Mutational analysis of a minibinder against a bacterial CheW-like protein

The target is a bacterial protein containing a CheW-like domain. The site is formed mainly by β-strands, with adjoining helix and loop residues, and mixes hydrophobic side chains with polar and charged ones.

Target sequence: MSQNENTAEDPMLQWVTYQLEDEFYGINVMQVQEVLRLMEIAPVPGAPSYVLGIINVRGNVVTVIDTRARFGLSTKEPDESSRIVIVEVSGHVIGMLVDSVAEVVYLRQSEIDTAPNISDDSSRFIQGVCNREKYLLILVDVNKLLNDEEISDINEL

Starting sequence of the helical, 67-residue minibinder: MTKEEFYQENFDEFIELFEEAWREYLEENGEELLDDEDEIQMIKIRMHIEMRKEFYEAYLEEEAEQQ

A model of the two together, with the target as the first chain:
């Protein structure tokens, strides 16, 4: 049975979902350029701690961040399930190393609840949550993932 | 119309096109691919992203040609 129709008052949005630890997160598909298998990341001396390094994507250099570290989670060594999600953030292209990538899900705006009040600054990029039957999906605004200073630091690399 | 307005107004059409394309892909390649969940995952997401971009580009071309 097809999904309900998209309307301007309650639009249907599409999210690429990924996993960090035991939690599921979503990025608006409009901001995702590509999903890559893990590849060698060349470290950059002097880079911020949340920066893993750079990769070459079809001749373009892309900075890859440690998404677990950015979210304040324990880091882990990448494995065969690890993916690099290429996103556009404030006009810049970056890679997000994640534990795995699951699927694209469709959510109405009305299905997205406000995140609980959180005083932790590391959660400022969470724009909402959706209670799925089997898990909680945490929706991320990648434009808030890095602040202006951090974007400037990455540009200098 | 804006890119966001276009996708909002044409959401159902895009989803129908994508689901049909995915179904056809699986019919042609499914037995070899269904044993590799990671590859299926990558292909489906990549197809979705590429088709979404192409969908908007085709709209822009049609608007330019309808003069």

Every structure and binding outcome described here is a computational prediction, and none comes from measurement. Each trial is compared with the parent sequence, the best design at that point, and mutations are carried forward only where stated.

Trial 1 combines p.Gln8Glu in the binder's first helix with p.Ile45Glu and p.Ile49Val in its second. Gln8 rests on target Pro11 and hydrogen-bonds through its backbone to Asn6, Ile45 lies against target Val101 and Glu103, and Ile49 grazes target Val29, Val32 and Gln33. The combination is predicted to weaken binding. No reliable pose emerges. A carboxylate at position 45 would plausibly suit neither the nonpolar Val101 nor the acidic Glu103, but the mutations cannot be judged separately.

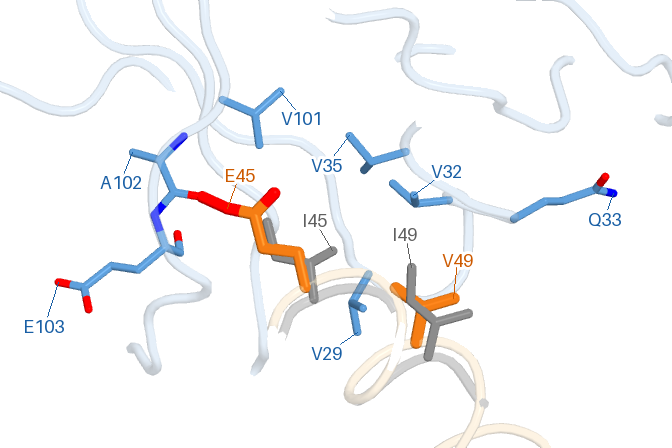
Binder p.Ile45Glu and p.Ile49Val, with old side chains in gray, new ones in orange, and target residues including Val32, Val101 and Glu103 in blue. Each close-up shows one of several predicted models, with close polar atoms joined by dashes; the discussion ignores those that don't recur across predictions.

Trial 2 introduces p.Phe18Val in the first helix, where the phenylalanine only brushes target Tyr106. The mutation is predicted to be neutral. This would fit a peripheral position, although the mutant complex is too uncertain for its contacts to be read.

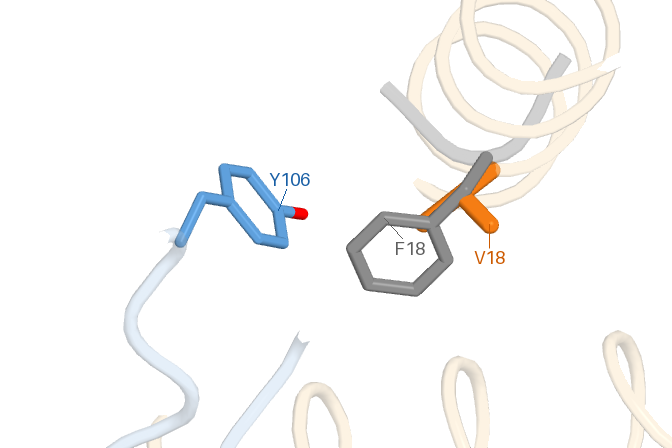
Binder p.Phe18Val with target Tyr106.

Trial 3 makes p.Asp12His at a first-helix position in marginal contact with target Asn4, Glu5 and Asn6. Computed binding is essentially unchanged. The histidine finds no lasting partner on the target, while binder His48 comes to rest against target Gln14. Position 12 probably contributes little to the interface.

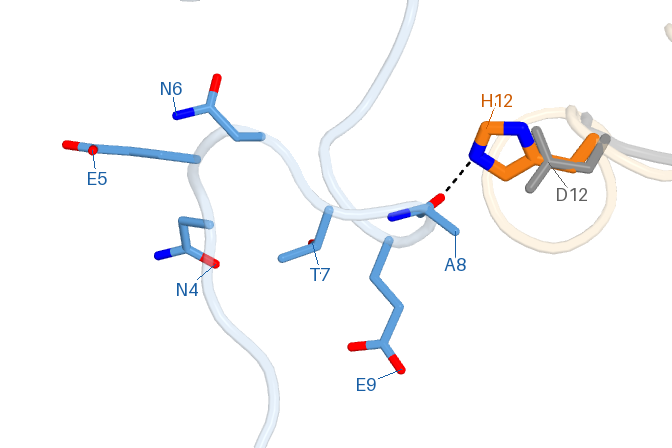
Binder p.Asp12His with the target segment from Asn4 to Glu9.

Trial 4 pairs p.Asp12Asn, at the same position, with p.His48Ile in the second helix. His48 hydrogen-bonds to target Gln14 and sits against Val104. The pair is predicted to be neutral. Isoleucine cannot form that side-chain hydrogen bond, but without a dependable pose this is weak evidence that the bond is dispensable.

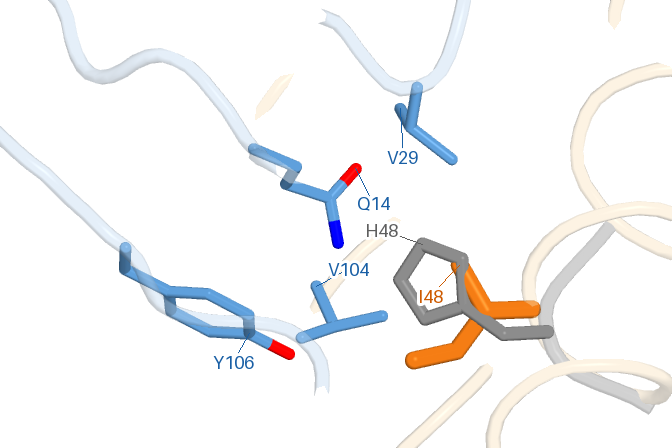
Binder p.His48Ile with target Gln14, Val29, Val104 and Tyr106.

Trial 5 introduces p.Met42Leu in the second helix, where methionine contacts target Val35, Leu36 and Arg83. The mutation is predicted to strengthen binding greatly and enters the parent sequence. Leu42 keeps Val35 and Arg83 as partners and meets Arg37 in place of Leu36. Being branched and less flexible than methionine, leucine may settle between the valine and the aliphatic stems of the arginines at a lower entropic cost.

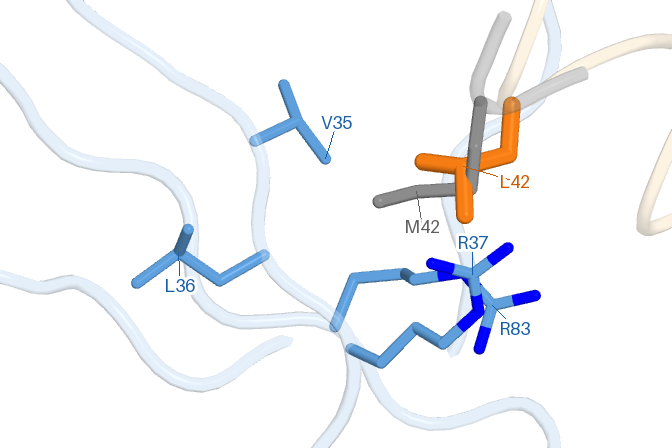
Binder p.Met42Leu with target Val35, Leu36, Arg37 and Arg83.

Trial 6 makes p.Ile45Asn, replacing the side chain that lies against target Val101 and Glu103. The change is computed to be unfavorable. Asn45 trades that packing for a hydrogen bond to the backbone of target Ala102. Elsewhere, binder Gln41 engages target Glu103 and binder Gln8 meets Pro11, while binder Lys53 leaves Gln33. The new polar contacts apparently do not repay the loss of hydrophobic burial.

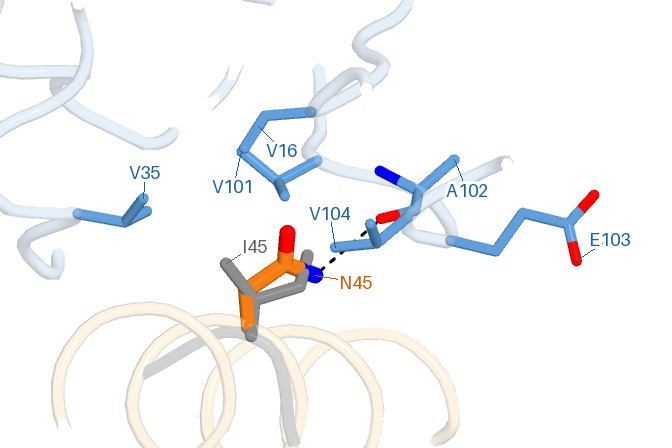
Binder p.Ile45Asn with target Val16, Val35 and Val101 through Val104.

Trial 7 introduces p.Phe14Leu in the first helix, where the ring has only glancing contact with target Gln14. The mutation is predicted to be deleterious. Leucine makes equally little contact, so the local interface does not explain the result. Binder Glu4 and Ile45 gain packing, but binder Asp38, Leu42 and His48 lose interactions with target Ser81, Arg83 and Gln14, respectively. Phe14 may therefore act indirectly, by helping to position the binder's helices.

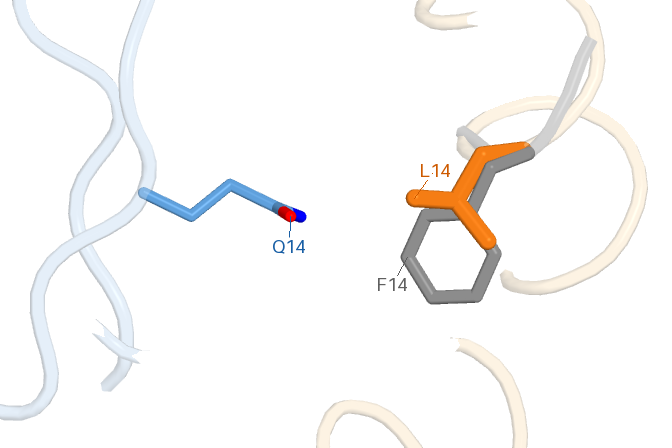
Binder p.Phe14Leu with target Gln14.

Trial 8 makes p.Phe11Tyr, adding a hydroxyl to a first-helix ring that nestles among target Asn6, Met12, Gln14 and Tyr106. This is predicted to weaken binding. Tyr11 keeps the other partners but loses Tyr106, which binder His48 now contacts. Binder Glu4 also reaches target Met30, and binder Lys53 leaves Gln33. The hydroxyl may be hard to accommodate here without displacing the ring.

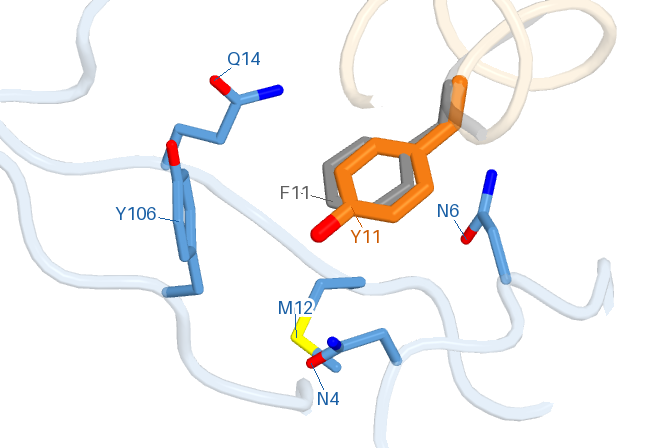
Binder p.Phe11Tyr with target Asn6, Met12, Gln14 and Tyr106.

Trial 9 combines p.Gln8Tyr with p.Phe11Tyr. In the parent sequence, Gln8 hydrogen-bonds to target Asn6 through both backbone and side chain, and Phe11 has the partners described above. The pair is computed to be strongly unfavorable, and the binder cannot be placed with confidence. Because the penalty exceeds that of p.Phe11Tyr alone, a bulky ring at position 8 probably adds a cost of its own.

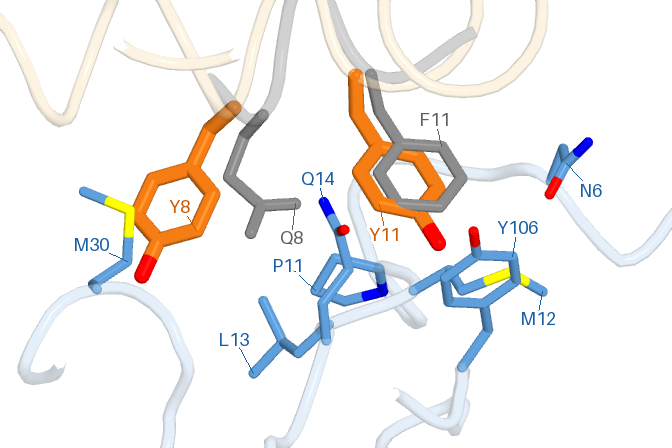
Binder p.Gln8Tyr and p.Phe11Tyr with target Asn6, Pro11, Met12, Gln14 and Tyr106.

Trial 10 introduces p.Asp38Gly early in the second helix, where aspartate hydrogen-bonds to target Ser81. The mutation is predicted to be beneficial and is retained. The backbone of Gly38 hydrogen-bonds to target Arg83 instead. Removing the side chain may let the main chain approach the arginine more closely.

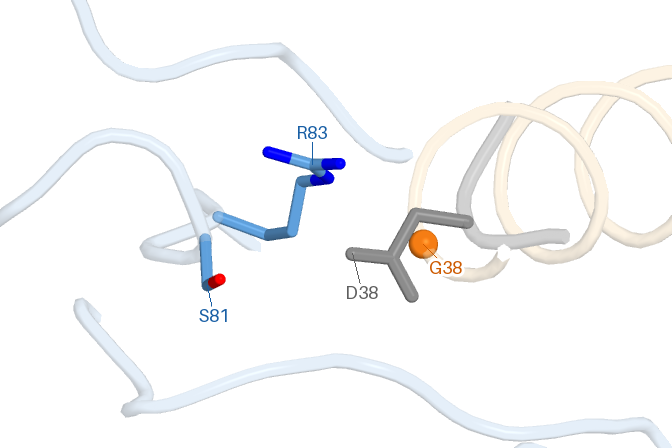
Binder p.Asp38Gly with target Ser81 and Arg83.

Trial 11 makes p.Arg46Tyr in the second helix. Arg46 hydrogen-bonds to the backbone of target Val35 while lying near the like charge of Arg37. The mutation is predicted to weaken binding severely, and it yields no trustworthy pose. Arginine's long reach to the strand backbone seems to outweigh any repulsion, and a rigid ring may be unable to reproduce it.

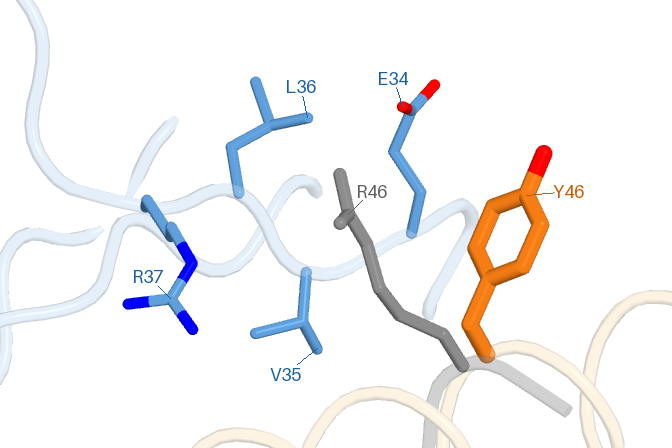
Binder p.Arg46Tyr with target Glu34 through Arg37.

Trial 12 combines p.Glu4Gln and p.Gln8Ser in the first helix with p.Gln41Ala in the second. Glu4 skims target Met30, Gln8 now rests on target Pro11 and hydrogen-bonds to the Met12 backbone, and Gln41 contacts target Ala102. The set is computed to be favorable and is carried forward whole. Gln4 lies against Leu13 and Met30, Ser8 preserves the interactions of Gln8, and Ala41 meets both Val101 and Ala102. Losing a charge beside hydrophobic residues may help, as may shorter side chains, but no single mutation can be credited.

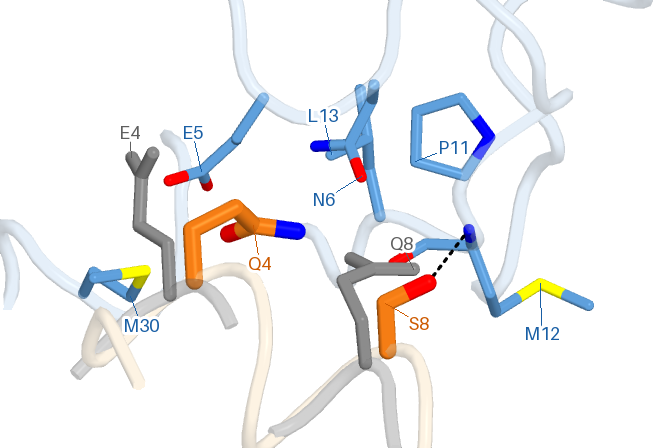
Binder p.Glu4Gln and p.Gln8Ser with target Pro11, Met12, Leu13 and Met30.

Trial 13 pairs p.Gln4Ala with p.Phe14Ile. Gln4 contacts target Leu13 and Met30, whereas Phe14 scarcely reaches target Gln14. The pair is predicted to be highly deleterious. Ala4 retains only Met30, and Ile14 remains marginal. Hydrogen bonds from binder Ser8, His48 and Lys53 to target Met12, Gln14 and Gln33, respectively, disappear, although binder Arg52 engages Gln14. Both the shortened side chain and the loss of Phe14, already costly in trial 7, could contribute.

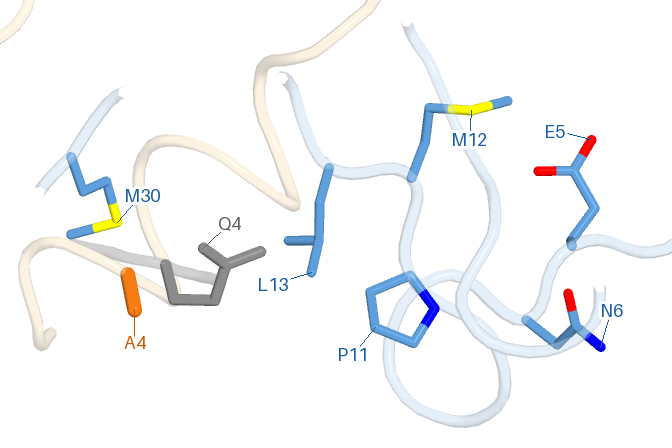
Binder p.Gln4Ala with target Pro11, Met12, Leu13 and Met30.

Trial 14 introduces p.Ser8Phe, where serine sits against target Pro11 and hydrogen-bonds to the Met12 backbone. The change is computed to be strongly unfavorable. Phe8 spreads over target Asn6, Thr7, Ala8 and Pro11, and its backbone bonds to Asn6, but the Met12 bond is gone. Binder Gln4 also leaves target Met30, and binder Gly38 and His48 lose their hydrogen bonds to Arg83 and Tyr106. The ring appears to gain local contact by shifting the wider interface.

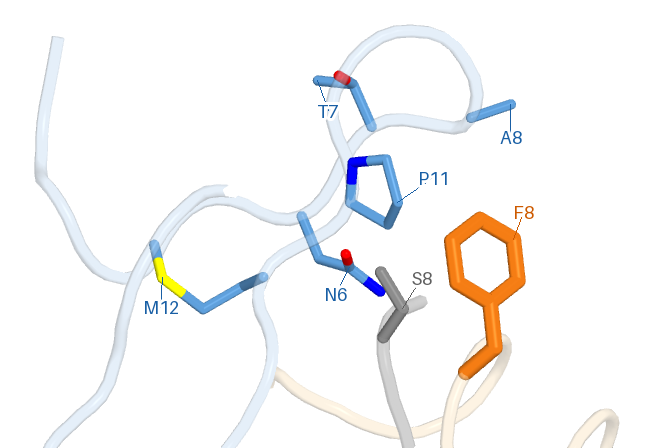
Binder p.Ser8Phe with target Asn6, Thr7, Ala8, Pro11 and Met12.

Trial 15 combines p.Ile45Trp with p.His48Ser. Ile45 now touches target Val16, Val101, Glu103 and Val104, while His48 hydrogen-bonds to target Gln14 and Tyr106 and leans on Val104 and Tyr106. Together the mutations are predicted to weaken binding substantially. No well-defined complex results. Tryptophan may be too large for the valine patch and serine too short to replace histidine, but their effects are not separated.

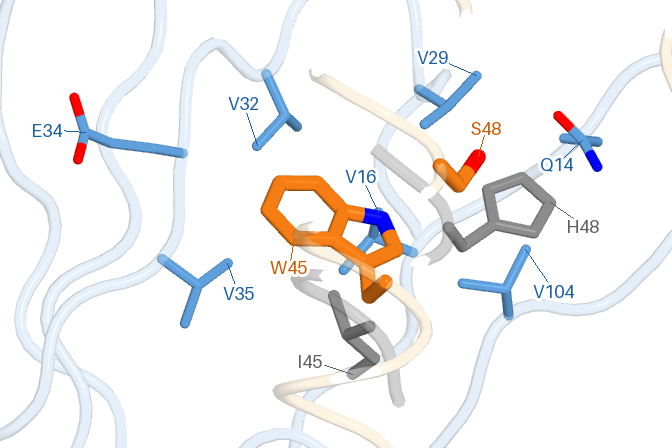
Binder p.Ile45Trp and p.His48Ser with target Gln14, Val16, Val35 and Val104.

Trial 16 pairs p.Ile49Leu with p.Arg52His, both in the second helix. Ile49 only loosely approaches target Val16, Val29 and Val32 through Val35, while Arg52 rests on target Val29 and hydrogen-bonds to its backbone. The pair is predicted to strengthen binding and is retained. Leu49 settles against Val32 and Glu34, His52 stays on Val29 without the hydrogen bond, and binder Gln4 gains a bond to the target Met12 backbone. Leucine branches farther from the main chain and may fill this space better, though either mutation could be responsible.

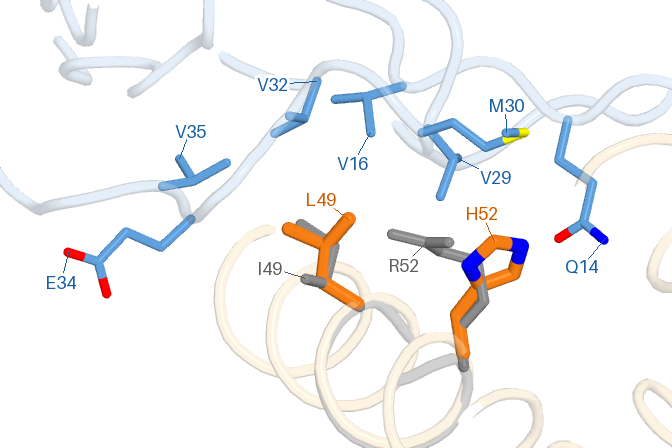
Binder p.Ile49Leu and p.Arg52His with target Val29, Val32 and Glu34.

The best design carries p.Glu4Gln, p.Gln8Ser, p.Asp38Gly, p.Gln41Ala, p.Met42Leu, p.Ile49Leu and p.Arg52His. It is predicted to bind far better than the starting design, and its interface is modelled with confidence.

Final sequence: MTKQEFYSENFDEFIELFEEAWREYLEENGEELLDDEGEIALIKIRMHLEMHKEFYEAYLEEEAEQQ

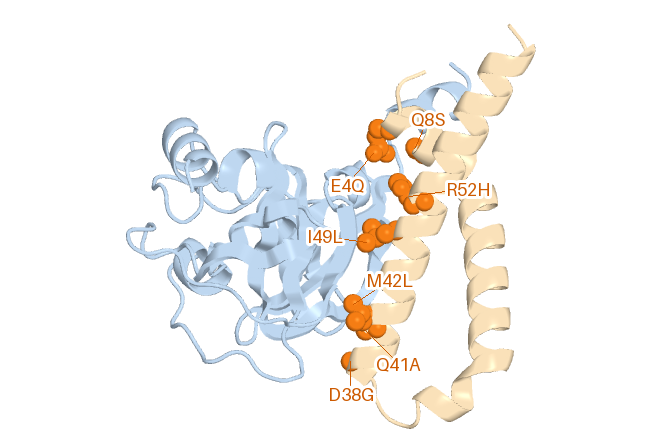
The final complex, with the target in pale blue, the binder in pale orange and side chains that differ from the start as orange spheres.

Along the binder's second helix, the predictions favor medium-sized aliphatic residues facing the target's valines: Leu42 on Val35 and the nearby arginines, Ile45 on Val16 and Val101, and, on evidence from a paired change, Leu49 on Val32. Polar interactions surround this core. Binder Arg46 bonds to the target Val35 backbone, the Gly38 main chain to target Arg83, and His48, whose importance is less certain, to target Gln14 and Tyr106. Binder Glu39, which is never varied, forms a salt bridge with target Arg37.

Along the first helix, the predictions favor phenylalanine at position 11, against target Met12, Gln14 and Tyr106, and at position 14, despite its minimal contact. Uncharged polar residues at positions 4 and 8 suit the target Met12 backbone. The predictions disfavor aromatic rings at binder positions 8 and 46, a ring hydroxyl at 11, aliphatic replacements at 14, and polar or possibly oversized side chains at 45.